Reshaping an antibody against the small subunit of acetohydroxyacid synthase

Our starting design is an antibody Fv that sits against a mostly helical, positively charged face of its target, the small subunit of Leuconostoc acetohydroxyacid synthase. All structures and changes in binding described here are computed predictions, with no measurement to confirm them.

The target, possibly a single domain of the subunit: MDKTFITRVYNRPGLLVRFASVLTRLNLNIKSLMVTPDEDQKISTISFIFESQDDKQTATVRRNLLKQLDVLTVNDGFCHY

The starting antibody: VH: QVQLQESGAGLVKPSETLSLTCGVAGGSIDDYYWSWIRQPPGKGLEWIGEILDDGNTNYNPSLKSRVTISVDTSKSQFSLKLSSVTAADTAVYYCARDGDEPDMLGEFGYWGQGTLVTVSS VL: DIQMTQSPSILSASVGDRVTITCRASQSISFFLAWYQQKPGKAPTLVIYDISKLHSGVPSRFSGTESGTEFTLTISSLQPDDFATYYCQQSFGFPYTFGQGTKLEIK

The two are predicted to dock like this:
Amino acid sequence: MDKTFITRVYNRPGLLVRFASVLTRLNLNIKSLMVTPDEDQKISTISFIFESQDDKQTATVRRNLLKQLDVLTVNDGFCHY
Amino acid sequence: QVQLQESGAGLVKPSETLSLTCGVAGGSIDDYYWSWIRQPPGKGLEWIGEILDDGNTNYNPSLKSRVTISVDTSKSQFSLKLSSVTAADTAVYYCARDGDEPDMLGEFGYWGQGTLVTVSS
Amino acid sequence: DIQMTQSPSILSASVGDRVTITCRASQSISFFLAWYQQKPGKAPTLVIYDISKLHSGVPSRFSGTESGTEFTLTISSLQPDDFATYYCQQSFGFPYTFGQGTKLEIK
């Protein structure tokens, strides 16, 4: 099942490498990813889609992303449809 | 304050299975990768593999056919099984936690004290 | 596998010396480079992670730098407690790999 996460980050050098490394270690593949800076330019939004096997895997991805330096929030993109 | 302790048999016969357990105290087993790393006497370090608390594993390809790492979160333990051992598997075996800081990935801040396993007939 | 090659294999030095230990990766490893100290009969202890970040409790006389695929551990004024074997380690790709070690011993 495809899941969309909306993540707010301080997008400093090295953040994207750590971000992608979390997903790689979980043997996930990112289907799409977009990074958009917020108006203040210090915070960026990372929108990405990944294939999740179940709610347990989805929760694992969320928890591991929230542990990373410079990751502020992780929210579901399509939780109401 | 996380403390890790290896336990298991220190002597294993050739062709049998090496089995070790790492007990985790003073911290949560959740949300961390846990590794096994070994060191033959007088030699360097070799990463064996890792496990996340959900059971997801990554193994050193050189050992993958013989290695199983598992986790029991209710007991705060993770384990190593290495099948079909030979004298080349004689080493000190360490368990380790990676990621004790938010910006660590694959870097080990906490280690057990190590346990020697000798493969001998 | 990414090979990590350390030099020298053995380094003799005196208390107060500035010493450097080098580690070369066989390919780019981004910033995924750590240094460990190991004393005989003991587990390794993390000294530096992410090339240059000191692990908690590590004295400021330890520092790390990089140039391309070459990484350097420096001890600015060697203390008696610093005589040990040092290992570099990459975590850019599986398997994670260690250098063969550098034994730092008293001259």

Antibody residues carry H: or L: for the heavy or light chain, numbered sequentially along each; target residues have no prefix.

Arg25 lies at the centre, forming salt bridges with H:Glu50 and H:Asp98 and a hydrogen bond with L:Tyr96, while H:Tyr33, H:Asn56 and H:Asn58 bond to its backbone. On another helix, Arg63 pairs with H:Asp31 and H:Asp53. L:Phe31 and L:Phe32 cover Val17, and Arg18 meets both L:Asp50 and the like-charged L:Lys53. Each variant is compared with the reference, the best design so far.

What happens with H:Tyr33 to Phe in CDR-H1 and H:Asp103 to Ala in CDR-H3? Predicted binding is stronger, and this variant becomes the reference. Without its hydroxyl, the ring loses its bond to the Arg25 backbone but lies against Leu26 as well as Arg25. Position 103 gives up a backbone bond to Arg18, which also parts from L:Asp50 and L:Lys53. Better nonpolar packing may outweigh the polar losses, though neither substitution is tested alone.

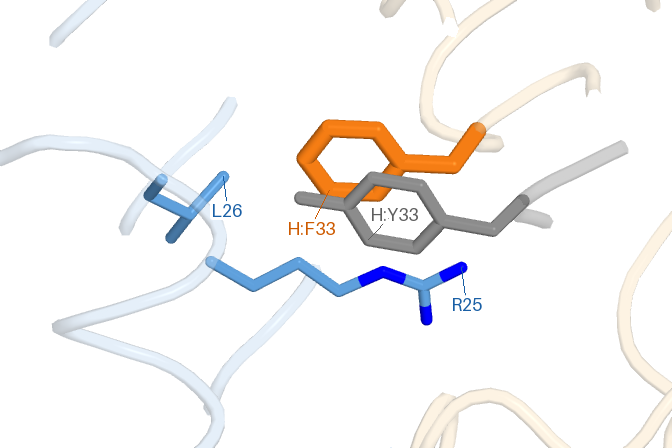
H:Tyr33 to Phe beside Arg25 and Leu26, with the old side chain gray, the new one orange and target residues blue. These views use one predicted model apiece and draw its polar contacts as dashes; the text goes by what most predictions agree on, which may be fewer bonds.

What about H:Tyr32 to Glu, next door in CDR-H1? It ranks better and is carried into the reference. Tyrosine rested against Lys67, whereas glutamate forms a salt bridge with it. A complementary charge probably suits this lysine better than an aromatic ring does.

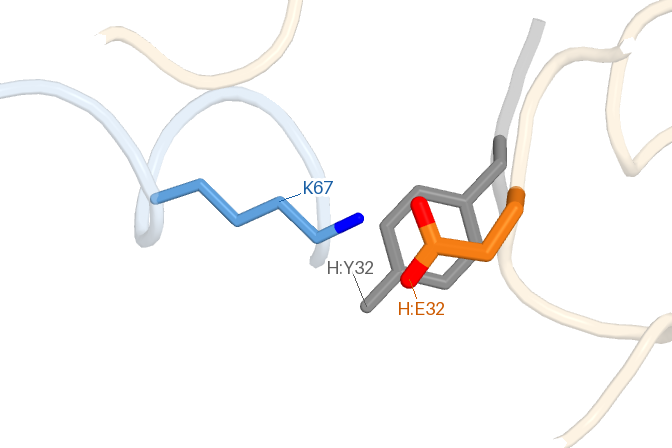
H:Tyr32 to Glu beside the target's Lys67.

How does H:Ala103 to Glu fare with L:Phe31 to Ile in CDR-L1 and L:Tyr96 to Ser in CDR-L3? Predicted binding is far weaker. Glutamate trades contact with Lys67 for Arg18 and Leu69, without forming a salt bridge. Isoleucine only grazes Val17 and Arg18, and the short serine loses tyrosine's hydrogen bond to Arg25. L:Phe94 also leaves Arg25, so a loosened hold on that arginine is a plausible cause.

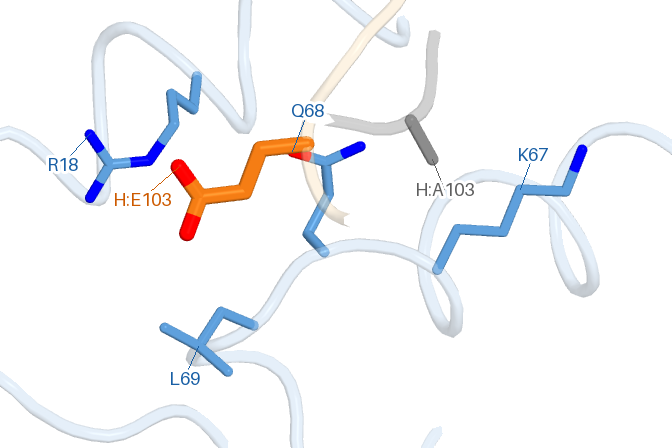
H:Ala103 to Glu with the target's Arg18, Lys67, Gln68 and Leu69.

Suppose we combine H:Met104 to Tyr in CDR-H3, L:Phe31 to Ser and L:Tyr96 to Asn? This variant ranks worse. Position 104 stays peripheral, and serine replaces the ring's packing with a hydrogen bond to Arg18. Asparagine makes no lasting contact, so Arg25 again loses L:Tyr96 and L:Phe94. Polarity alone seems insufficient at position 96.

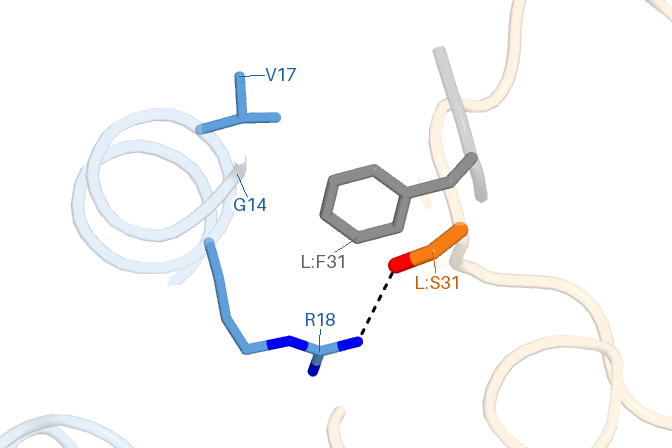
L:Phe31 to Ser near the target's Gly14, Val17 and Arg18.

What does H:Asp53 to Asn do in CDR-H2? It is expected to reduce affinity. Aspartate bonded to Thr60 and Asn64 and paired with Arg63; the similarly sized but neutral asparagine holds none of them. With these neighbours in the loop, the charge may help keep the residue engaged.

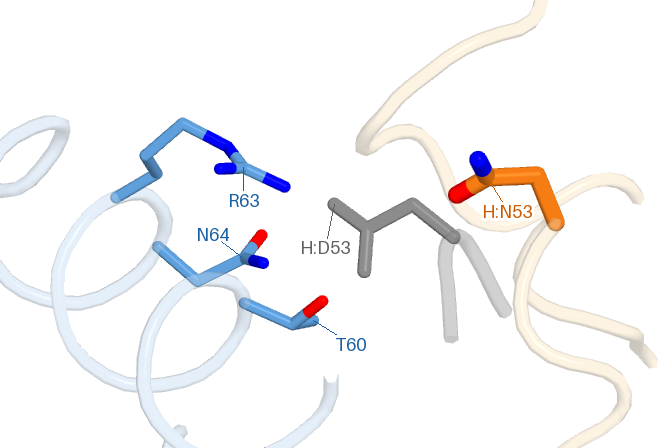
H:Asp53 to Asn with the target's Thr60, Arg63 and Asn64.

And the adjacent substitution, H:Asp54 to Ser? Predicted binding is essentially unchanged, and the reference stands. Aspartate lay against Lys56 and Thr60, which serine merely brushes. This acid had no salt bridge to lose, which may explain the tolerance.

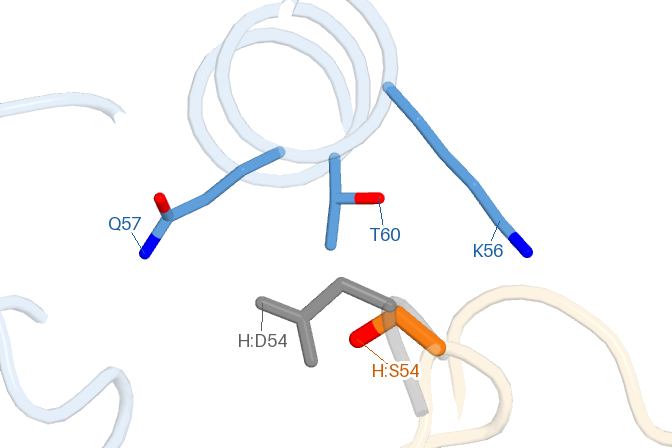
H:Asp54 to Ser near the target's Lys56, Gln57 and Thr60.

What if H:Asp53 to Asn comes with H:Asp54 to Glu? The pair ranks about level with the reference and is not kept. Both positions let go of the helix bearing Thr60, while H:Asn56 picks up Leu26 and Asn27. Similar gains accompanied H:Asn53 alone, so the contacts do not clearly explain why this pair escapes the penalty.

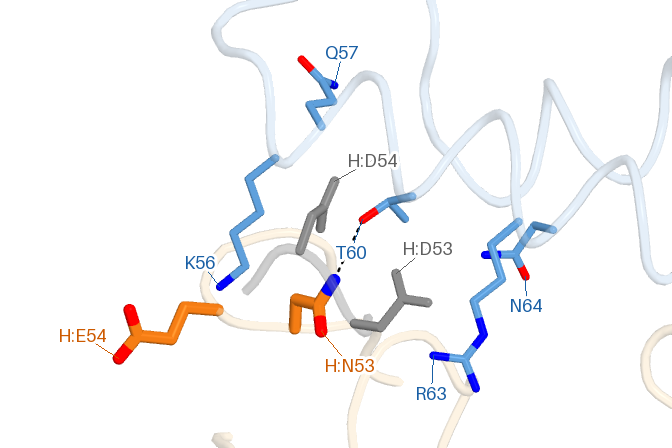
H:Asp53 to Asn and H:Asp54 to Glu with the target's Lys56, Thr60, Arg63 and Asn64.

Where do H:Asp31 to Ser, H:Asp98 to Asn and L:Ser30 to Asn take us? Toward weaker predicted binding. The salt bridges from CDR-H1 to Arg63 and from CDR-H3 to Arg25 become ordinary hydrogen bonds, while L:Asn30 settles more closely against Val17. The arginines appear to prefer charged partners here, although we cannot divide the cost among the substitutions.

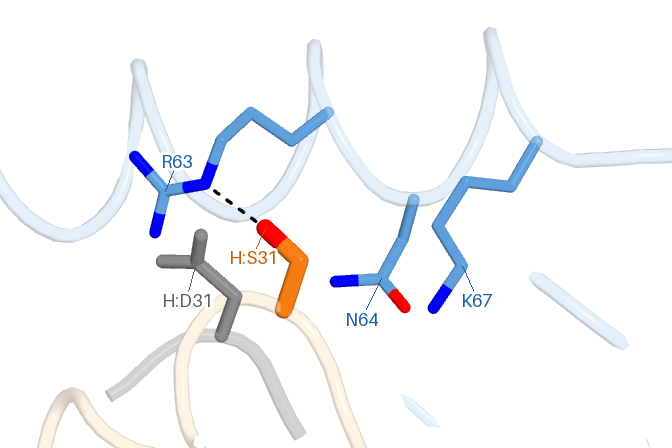
H:Asp31 to Ser beside the target's Arg63, Asn64 and Lys67.

What would you expect from H:Asp98 to Glu, L:Phe31 to Leu and L:Tyr96 to Glu? The variant ranks far worse. H:Glu98 preserves the salt bridge to Arg25, but L:Glu96 hardly reaches that arginine, and leucine contacts Gly14 in place of Val17 and Arg18. Extra negative charge apparently cannot stand in for a well-placed tyrosine, though the other substitutions may contribute.

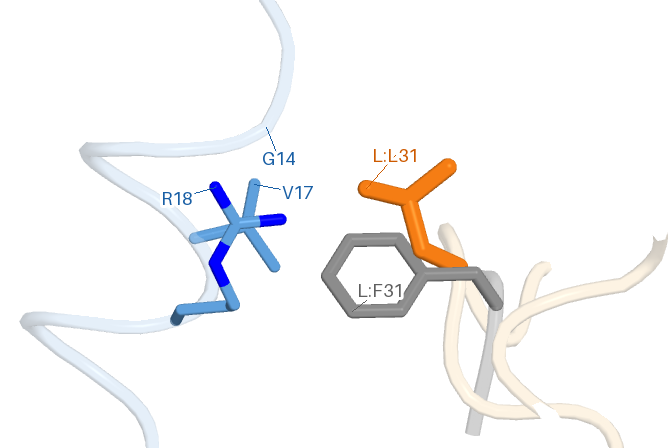
L:Phe31 to Leu with the target's Gly14, Val17 and Arg18.

Does H:Leu52 to Met in CDR-H2 change anything? Expected affinity stays about the same, so the reference keeps leucine. The longer methionine retains Leu26 and also reaches Thr60, while H:Asp53 leaves Thr60 and pairs with Lys56. These gains and losses may cancel.

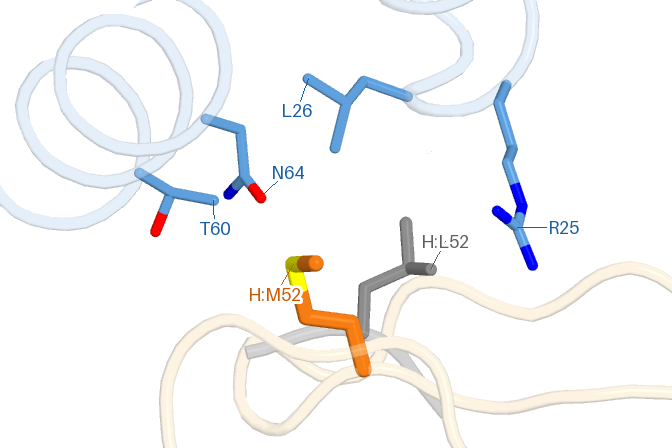
H:Leu52 to Met among the target's Arg25, Leu26, Thr60 and Asn64.

How about L:Phe31 to Arg on its own? It ranks much the same and is not adopted. The ring's packing against Val17 and Arg18 disappears, and arginine finds no stable partner. This suggests the ring is dispensable, and shifts suspicion for the earlier light-chain losses toward L:Tyr96.

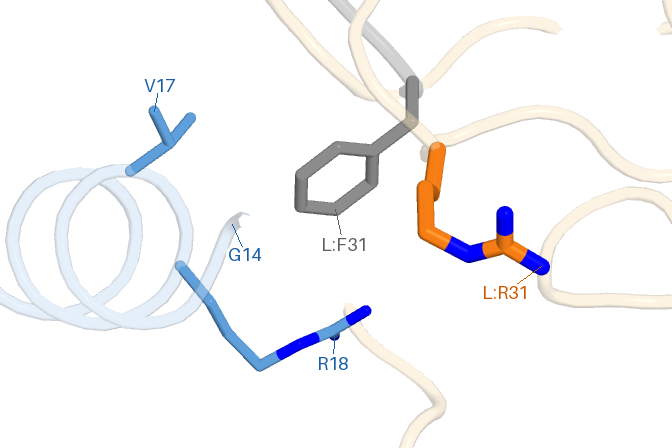
L:Phe31 to Arg near the target's Gly14, Val17 and Arg18.

What follows from H:Asp31 to Tyr, H:Phe33 to Thr and L:Ser30 to Asp? Predicted binding is far weaker, and the antibody cannot be placed reliably on the target. We therefore have no new contacts to read. Removing both the acid that paired with Arg63 and the ring that covered Arg25, Leu26 and Asn64 is a likely cause, since L:Ser30 only skimmed Val17.

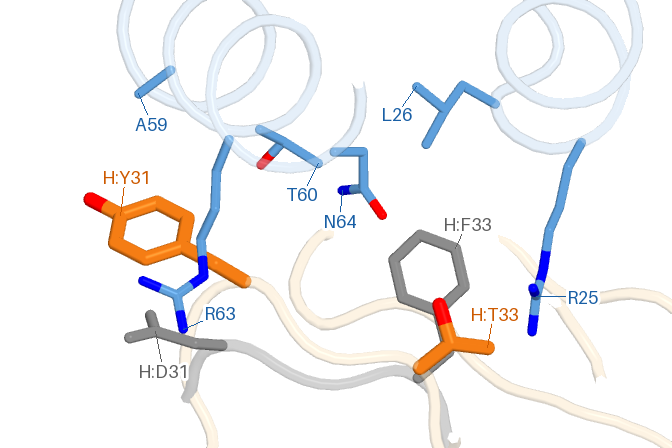
H:Asp31 to Tyr and H:Phe33 to Thr with the target's Arg25, Leu26, Thr60, Arg63 and Asn64.

How does the site respond to H:Glu50 to Trp in CDR-H2 with H:Met104 to Tyr? The pair is expected to reduce affinity sharply. Tryptophan lies against Arg25 but cannot replace glutamate's salt bridge, and H:Asp53 loses Thr60 and Asn64. Position 104 remains marginal, making the lost charge the likelier explanation, though H:Tyr104 is never tested alone.

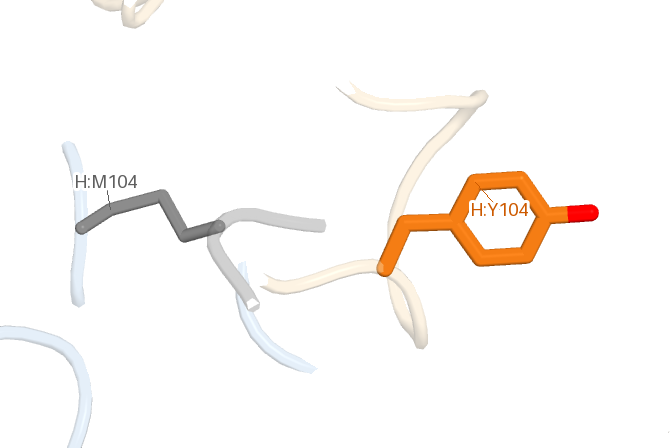
H:Met104 to Tyr, with the old binder overlaid on the new pose and no target residue near enough to draw.

What of H:Asn58 to Trp, further along CDR-H2? It ranks far worse, with no trustworthy bound arrangement. Asparagine made hydrogen bonds to Asn27 and the Arg25 backbone. A bulky indole probably cannot reproduce that close polar fit and may crowd the site.

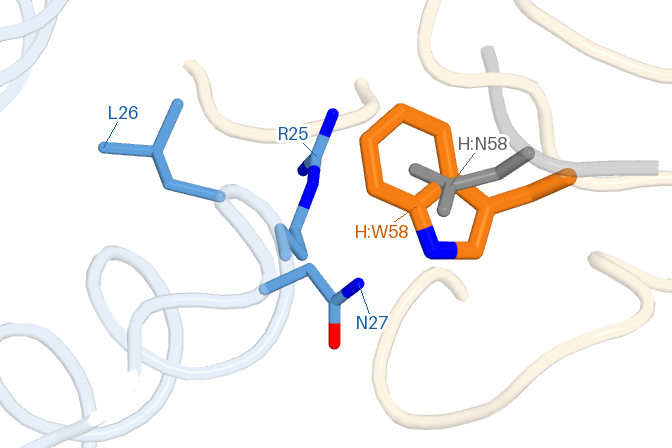
H:Asn58 to Trp beside the target's Arg25, Leu26 and Asn27.

What happens when CDR-H2 takes H:Leu52 to Val, H:Asp53 to Asn and H:Gly55 to Thr together? The combination is expected to enhance affinity and becomes the reference. The shorter valine draws back from Leu26, which H:Asn56 now contacts. H:Asn53 gives up Arg63 and Asn64 but bonds to Thr60 and leans on Lys56, while H:Asp31 gains hydrogen bonds to Thr60 and Asn64. Threonine, like the glycine before it, has no lasting target contact. Since H:Asn53 alone ranked worse, its β-branched neighbours may reshape the loop to suit it.

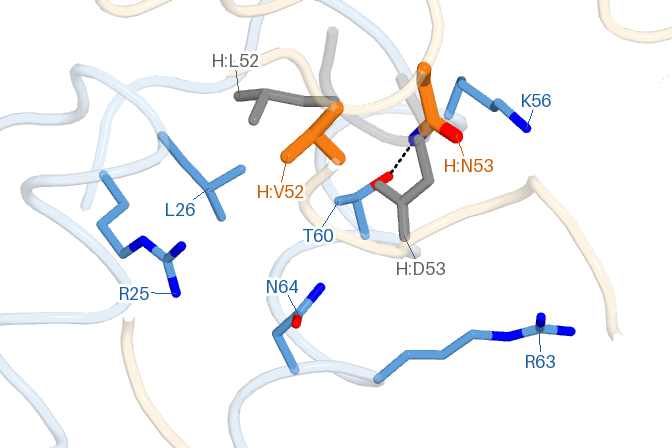
H:Asp53 to Asn and H:Leu52 to Val with the target's Leu26, Lys56, Thr60, Arg63 and Asn64.

This variant is the best overall and ranks far better than the start, with moderate confidence in its modelled interface. It carries H:Tyr32 to Glu, H:Tyr33 to Phe, H:Leu52 to Val, H:Asp53 to Asn, H:Gly55 to Thr and H:Asp103 to Ala.

Its sequence: VH: QVQLQESGAGLVKPSETLSLTCGVAGGSIDDEFWSWIRQPPGKGLEWIGEIVNDTNTNYNPSLKSRVTISVDTSKSQFSLKLSSVTAADTAVYYCARDGDEPAMLGEFGYWGQGTLVTVSS VL: DIQMTQSPSILSASVGDRVTITCRASQSISFFLAWYQQKPGKAPTLVIYDISKLHSGVPSRFSGTESGTEFTLTISSLQPDDFATYYCQQSFGFPYTFGQGTKLEIK

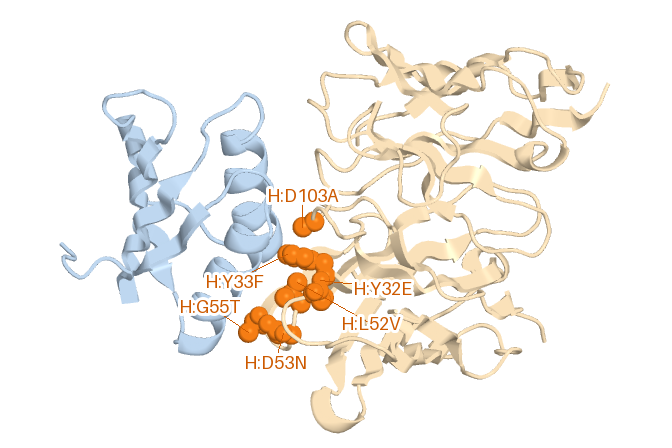
The whole final complex, with the target pale blue, the antibody pale orange and the substituted side chains as orange spheres.

So what does this target want? The predictions favor surrounding Arg25 with the acids H:Glu50 and H:Asp98, the hydrogen-bonding ring of L:Tyr96 and the compact amide of H:Asn58, with H:Phe33 covering Arg25 and Leu26. They also favor acids facing Arg63 and Lys67, supplied by H:Asp31 and H:Glu32. Of these, only H:Glu32 and H:Asn58 are supported by single substitutions.

H:Leu52, H:Asp54 and L:Phe31 tolerate some change, and the best choice at heavy position 53 depends on its neighbours. For stronger predicted binding, avoid neutralizing the acids around Arg25, replacing L:Tyr96 with a shorter polar residue, or putting tryptophan in place of the polar residues that hold this arginine.